Scientist: The target is a Bacillales protein annotated as a CheY-like receiver, possibly just one domain of it. The site spans a helix, several strands and nearby loops, and the binder is a nanobody.

Target sequence: MAIAVVVNDEGIVTPIVEGTILRIIQQDHSVEDLRNPALDLTEGRRGATLRKAIELGATTFVAPPETFCELSYKKAQEEQISFINIPANQSFAQVAEQLKSGTIQQSNELPADEVVASAPVTK

Starting nanobody, numbered sequentially along the chain: DVQLVESGGGLVQPGGSLRLSCAYSGSTSIILIVDWYRQAPGKERELVAGILMLFPNSADSTNYADSVKGRFTISRDSAKNTVYLQMNSLKPEDTAVYYCNAIAAGPARLERYWGQGTQVTVSS

Predicted starting complex, target first:
């Protein structure tokens, strides 16, 4: 079981396409900061980072608005990913405090207005 | 910055018990994990027990080395900013310096901090 989150160089939790770091926190205390796969792509960016997180055992994804598009959101739901839905522009430290206090919790869904339209499939 | 201070070490007979404390402090970092490591003379430092502090329920967020399972218990008291290691049924092979270690979310990156250690000696 692992929690995935994307952050920028200032430690702010961002949508997948805006952050530089994919952070994985596993309950066996394996904690890792990896280069965000989305940085290397111009297409399928959200899907690539989601796939990497799932490959590393993620069961939960921290999601400010616009983290997922329609296609990547459907894939996350098919893989039974839970979401930690947060407002934009929260630092990871703020999110961690809220998780510790129980003021935010996992959910099976994201607000529909926070899931962006997917780009047309070109291949 | 995070500061870690261990206490509670000492001399104990085989079969005895000790409780180690790791008091942590810091103004801006968020501690995600607190681990206990130990190092016996001439050996490498090894993980003993750890607690993930990211969630309120610590019972689902602990791990132990196989050699201490069932004898050692890690717990926390967040009101006192302290993590404990309860060590029961102590054996001579548990003799080591025990170190507290924290992984914290710094402003940009994860940061690792160490305490100075506390000696535990188990001998007849």
């Amino acid at each position: 079981m692992a929690i995935a989150v994307v952050v920028n160089d200032e430690g702010i939790v961002t949508p997948i396409v805006e952050g530089t770091i994919l952070r994985i926190i596993q309950q066996d205390h394996s904690v890792e900061d990896l280069r965000n796969p989305a940085l290397d792509l111009t297409e399928g960016r959200r899907g690539a980072t989601l796939r990497k997180a799932i490959e590393l055992g993620a069961t939960t994804f921290v999601a400010p608005p616009e983290t997922f598009c329609e296609l990547s959101y459907k894939k996350a739901q098919e893989e039974q990913i839970s979401f930690i839905n947060i407002p934009a522009n929260q630092s990871f430290a703020q999110v961690a405090e809220q998780l510790k206090s129980g003021t935010i919790q996992q959910s099976n869904e994201l607000p529909a207005d926070e899931v962006v339209a997917s780009a047309p499939v070109t291949k | 910055d995070v500061q870690l201070v261990e206490s509670g070490g000492g001399l104990v007979q085989p079969g005895g018990s000790l409780r180690l404390s790791c008091a942590y402090s810091g103004s801006t970092s968020i501690i995600l994990i607190v681990d206990w490591y130990r190092q016996a003379p001439g050996k490498e430092r090894e993980l003993v027990a750890g607690i993930l502090m990211l969630f309120p329920n610590s019972a689902d967020s602990t791990n132990y080395a196989d050699s201490v399972k069932g004898r050692f218990t890690i717990s926390r008291d967040s009101a006192k900013n302290t993590v404990y290691l309860q060590m029961n049924s102590l054996k001579p092979e548990d003799t080591a310096v025990y170190y507290c270690n924290a992984i914290a979310a710094g402003p940009a990156r994860l940061e690792r901090y160490w305490g100075q250690g506390t000696q535990v000696t188990v001998s007849s």

Colleague: Every structure and binding effect we discuss is computed, not measured.

Scientist: Round one mutates the binder with L54F+L110V. In CDR2, L54 sits against target I25, A96 and L99 and shares a backbone hydrogen bond with K100. In CDR3, L110 meets target R23 and V31. Is predicted binding stronger, weaker or unchanged?

Colleague: Much weaker, with no reliable placement on the target. Phenylalanine may fit poorly, or valine may fall short of its partners.

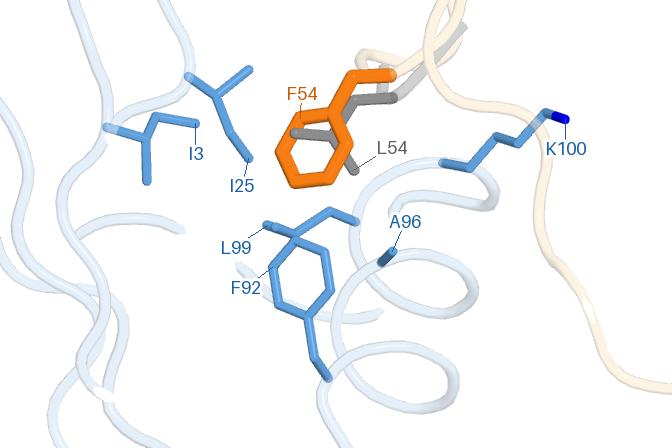
L54F is shown with the old side chain gray, the new one orange and target residues, including I25, A96 and L99, blue. Dashes in these pictures mark polar contacts in a single prediction; a bond that most other predictions lack is treated as absent in the text.

Scientist: L54W+L110H replaces the same leucines. Which way does predicted binding move?

Colleague: Sharply downward, and the complex is uncertain. Tryptophan may crowd the target helix, while histidine offers less hydrophobic contact than leucine.

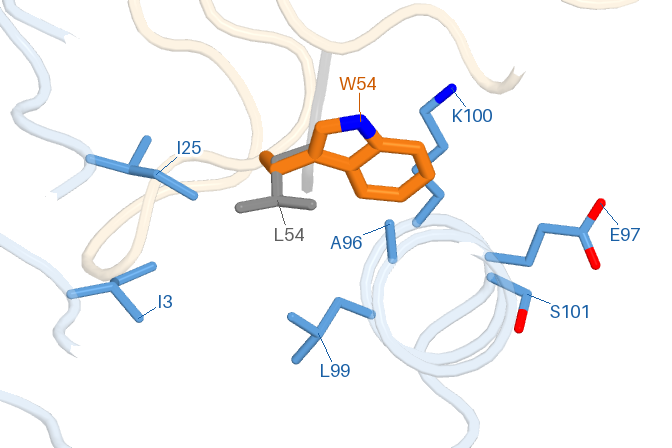
L54W is overlaid on the earlier pose near target I25, A96 and L99.

Scientist: L32P+A105F changes two residues that rest on target F92. How does it compare with the current lead?

Colleague: Far behind in predicted binding, without a dependable pose. Proline could distort CDR1, or phenylalanine could overfill the alanine's space.

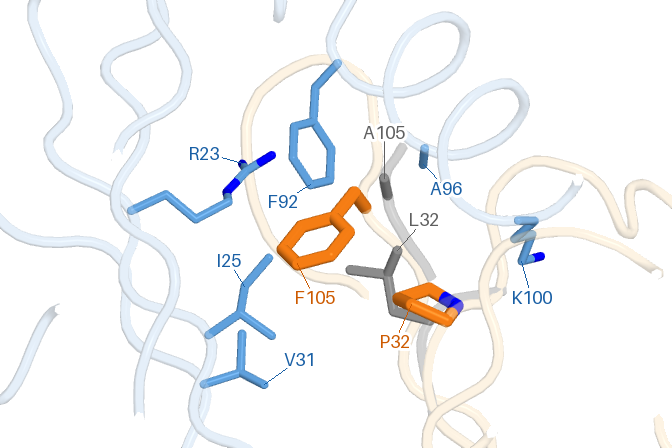
L32P+A105F is overlaid on the earlier pose near target V31, F92 and A96.

Scientist: I33T+L54I alters binder I33, which contacts target H29 and V31, and the leucine beside the target helix. Is it predicted to strengthen or weaken binding?

Colleague: To weaken it greatly. No trustworthy contacts emerge, but threonine sacrifices hydrophobic surface, and isoleucine's earlier branch may fit badly.

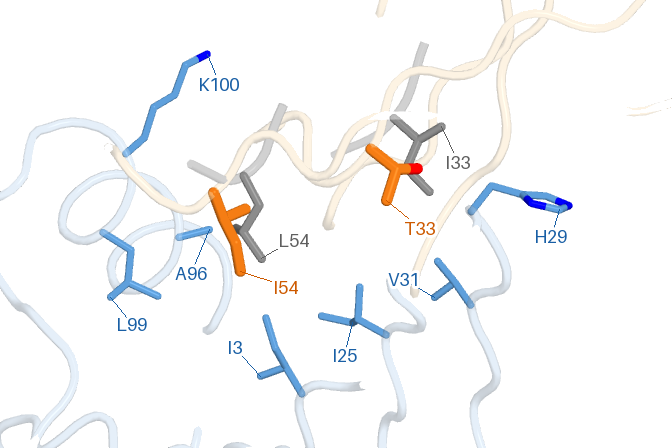
I33T+L54I is shown with target H29, V31, A96 and L99.

Scientist: L54E+F55T replaces that leucine and its neighbor, which lies against target I3 and L99. Is this predicted to bind worse?

Colleague: Yes, far worse, with no convincing placement. A charge and a small polar group probably suit this hydrophobic patch poorly.

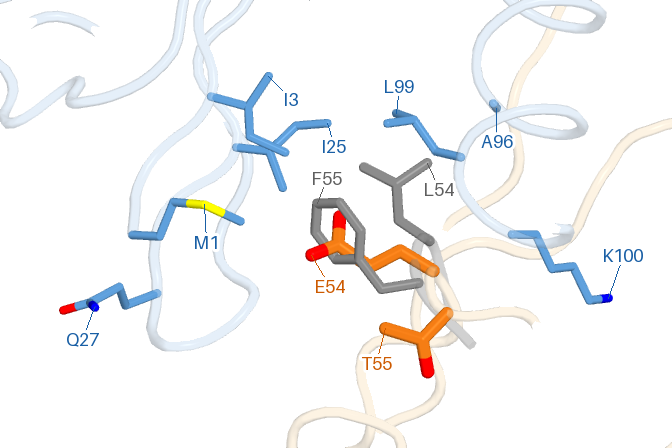
L54E+F55T is shown with target I3, I25 and L99.

Scientist: Suppose we introduce M53E+P56L. Binder M53 grazes target K100, and binder P56 rests against it. Is binding predicted to drop?

Colleague: No, to rise, making this the current lead. Binder E53 forms a salt bridge with target K100, and binder L56 reaches target M1, I3 and Q106. The loop's backbone hydrogen bond shifts to link binder F55 with target L99, and binder N57 bonds to target Q106. Charge pairing or repacking could explain the gain.

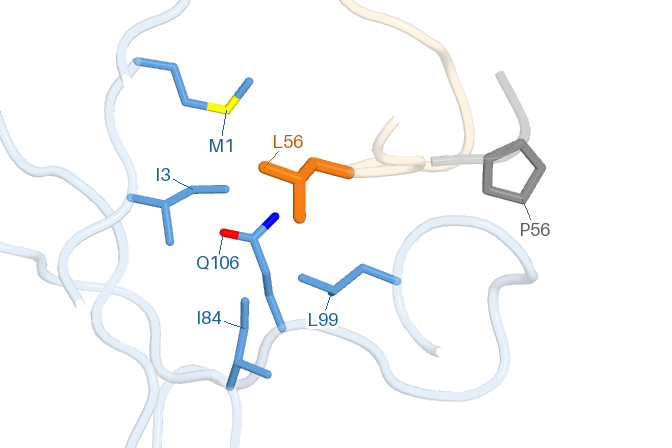
P56L is shown near target M1, I3 and Q106, with the old binder overlaid on the new pose.

Scientist: Next is L32F+G50I+L56F. Binder L32 contacts target F92, G50 skims target H29, and L56 has those new partners. Stronger, weaker or unchanged?

Colleague: Much weaker in the prediction, with no settled pose. All three residues grow, so crowding is plausible.

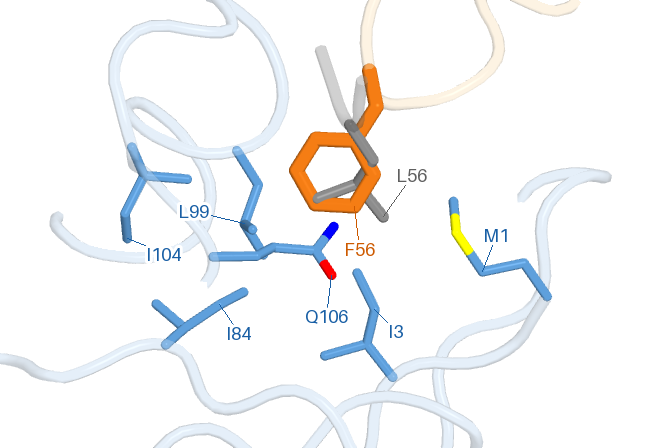
L56F is shown with target M1, I3, I84 and Q106.

Scientist: L32I+L56P changes the leucine on target F92 and returns the one by target M1, I3 and Q106 to proline. Which direction does predicted binding take?

Colleague: Upward, and both mutations carry forward. Binder I32 only brushes target I25, F92 and A96, while P56 meets target K100 and G102. Binder F55 trades its backbone hydrogen bond for packing against target M1, I3 and L99. That hydrophobic fit may help, though neither mutation is tested alone.

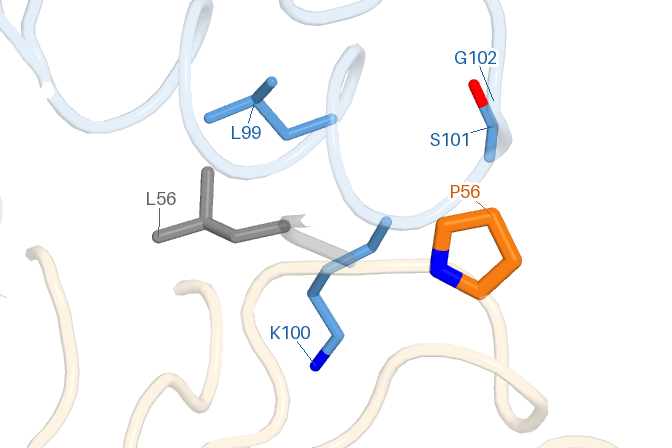
L56P is shown near target K100 and G102, with the old binder overlaid on the new pose.

Scientist: In I30T+I32L+G50S, binder I30 starts against target A93, A96, E97 and K100, while I32 and G50 lightly touch target F92 and H29, respectively. How does it stack up?

Colleague: Far behind the current lead in predicted binding. Binder L32 regains target F92 and S50 hydrogen-bonds to target H29, but T30 hardly reaches the helix and the salt bridge disappears. Those losses may outweigh the gains.

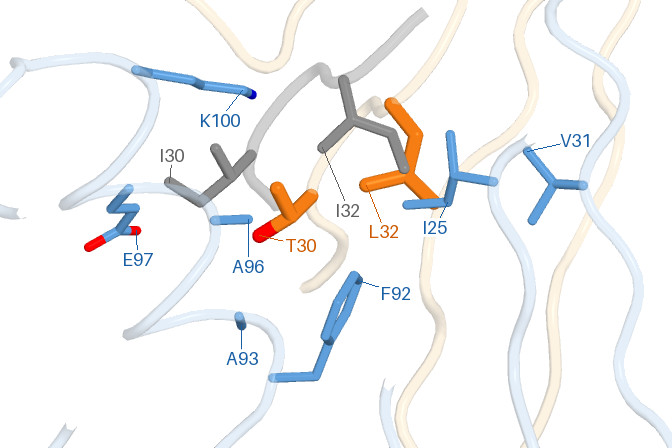
I30T+I32L is shown with target F92, A93, A96 and K100.

Scientist: Consider D35T+L110W. Binder D35 grazes target H29, and L110 contacts target R23, V31 and F92. Does predicted binding strengthen or weaken?

Colleague: Neither, it stays about level, so the current lead stands. Binder W110 adds target I25 and a hydrogen bond to target D33, while T35 has no steady partner. There seems to be room for a large ring, though the two effects could cancel.

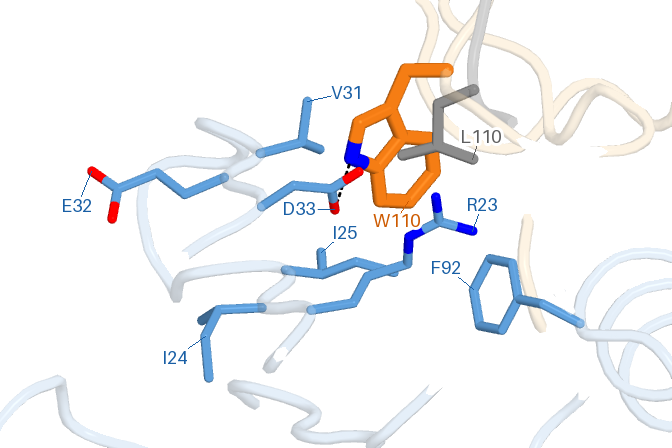
L110W is shown with target R23, I25, V31, D33 and F92.

Scientist: I30T+E53D changes the isoleucine on the target helix and the glutamate paired with target K100. Is it predicted to be a worse binder?

Colleague: Yes. Binder D53 keeps the salt bridge, but T30 only brushes target E97 and K100. Lost helix packing is a likely contributor.

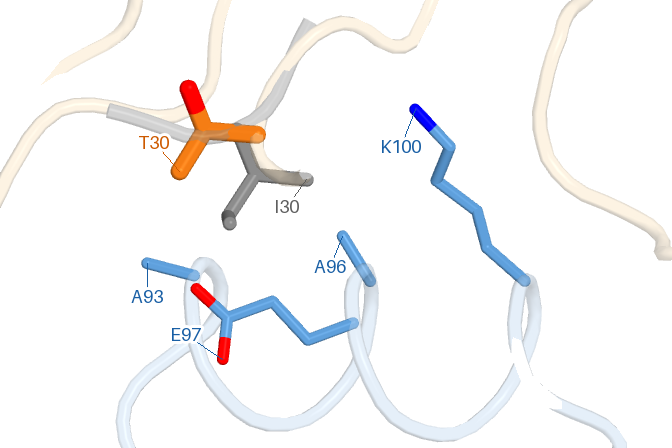
I30T is shown with target A93, A96, E97 and K100.

Scientist: Assume I30S+P56L+L110F. That replaces the same isoleucine, the proline by target K100 and G102, and the leucine on target R23, V31 and F92. Is binding expected to drop?

Colleague: Yes, a drop is predicted. Binder F110 spreads along the target strands and L56 meets target K100 and S101, but S30 scarcely touches the target and the salt bridge goes. Again, a small polar residue may cover the helix poorly.

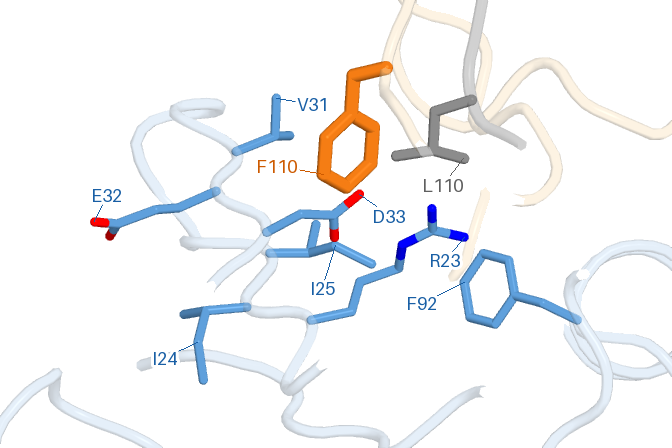
L110F is shown with target R23, I25, V31, E32 and D33.

Scientist: I30S+L52Y+E53L changes the binder's contacts with the target's helix, H29 and K100, respectively. Stronger, weaker or no change?

Colleague: Predicted to be far weaker, with no reliable complex. Lost packing, tyrosine's bulk or the missing charge could each contribute.

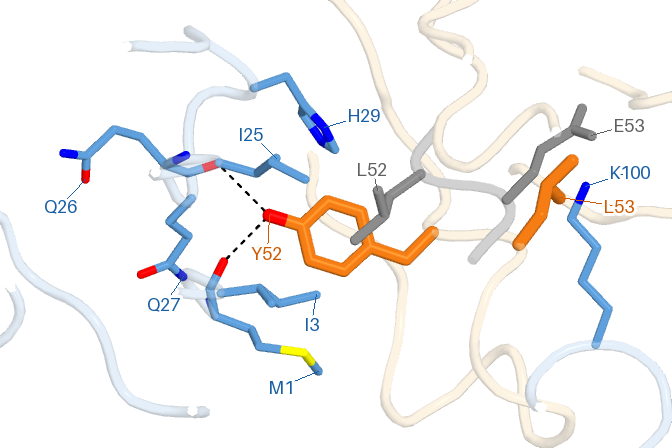
L52Y+E53L is shown with target I25, Q27, H29 and K100.

Scientist: For I33V+A105P+L110A, binder I33 touches target H29, A105 meets target F92 and A93, and L110 covers target R23, V31 and F92. Where does predicted binding go?

Colleague: Steeply down, and the placement is uncertain. Two hydrophobic side chains shrink, and proline may bend CDR3 unfavorably.

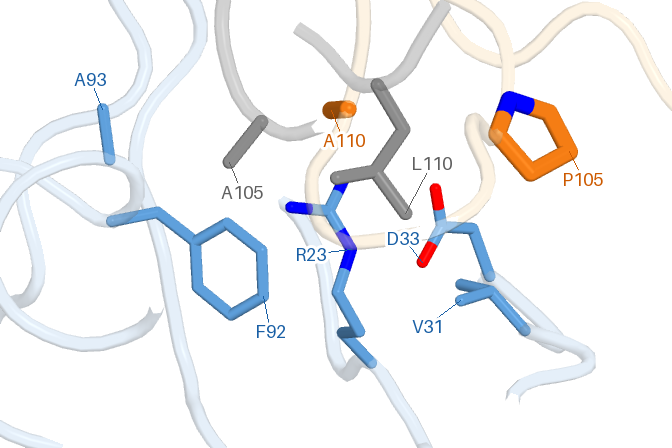
A105P+L110A is shown with target R23, V31, F92 and A93.

Scientist: Take T28I+L52Y+E53L. Binder T28 has no steady contact, while L52 meets target H29 and E53 pairs with target K100. Ahead of the current lead, behind or level?

Colleague: Predicted far behind, without a dependable pose. L52Y+E53L now fares badly even with binder I30 intact, which casts suspicion on that pair.

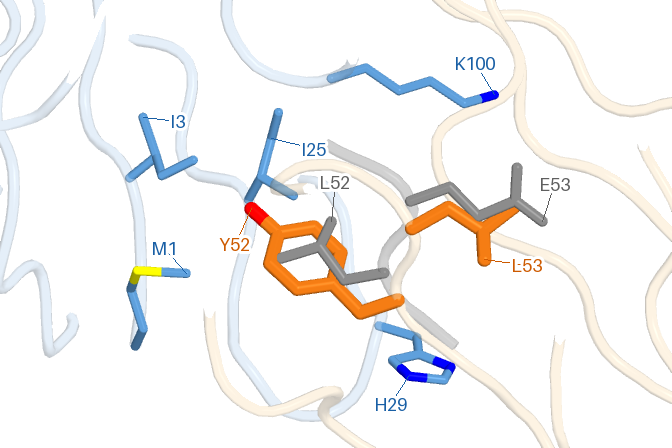
L52Y+E53L is shown with target M1, I3, H29 and K100.

Scientist: In I51Q+I103V+A108Q, binder I51 grazes target H29 and I103 grazes target V31. Binder A108 contacts target E10 and shares a backbone hydrogen bond with target G11. Is this predicted to strengthen or weaken binding?

Colleague: To strengthen it, so all three carry forward. Binder Q51 and V103 remain marginal contacts, and Q108 keeps target E10 but loses the backbone bond. Elsewhere, binder D35 hydrogen-bonds to target H29 and F55 reaches target I84, while the salt bridge and some packing disappear. These mixed changes don't clearly explain the gain.

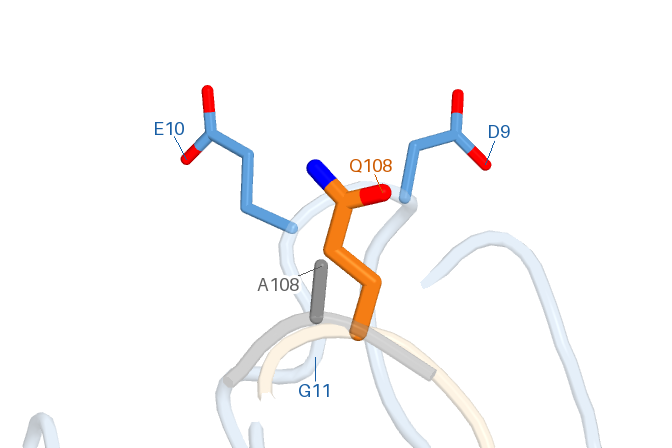
A108Q is shown with target D9, E10 and G11.

Scientist: Which design is best overall?

Colleague: That one, carrying L32I+I51Q+M53E+I103V+A108Q. It is predicted to bind far better than the start, with a confidently modelled interface.

Final sequence: DVQLVESGGGLVQPGGSLRLSCAYSGSTSIIIIVDWYRQAPGKERELVAGQLELFPNSADSTNYADSVKGRFTISRDSAKNTVYLQMNSLKPEDTAVYYCNAVAAGPQRLERYWGQGTQVTVSS

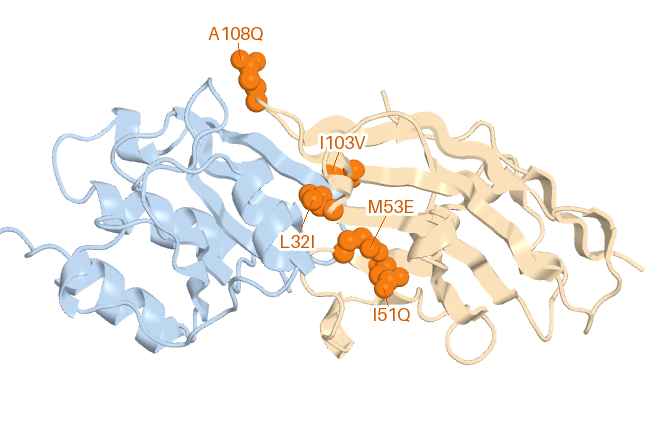
The final complex shows the target in pale blue and the binder in pale orange, with side chains that differ from the start as orange spheres.

Scientist: What does this target want from a binder?

Colleague: The predictions favor well-fitted hydrophobic side chains. Binder I30 and L54 cover the helix around target A96, F55 lies among target M1, I3, I84 and L99, and L110 spans target R23, I25, V31 and F92. Binder I33 and D35 give target H29 packing and a hydrogen bond, while a small A105 sits beside target A93. Glutamate at binder position 53 accompanies every improvement, although its salt bridge appears dispensable.

They disfavor variants with small polar residues at binder position 30, replacements for L54, smaller residues at 33 or 110, larger ones at 105, or L52Y+E53L. Because every round combines mutations, these single-position preferences remain inferences.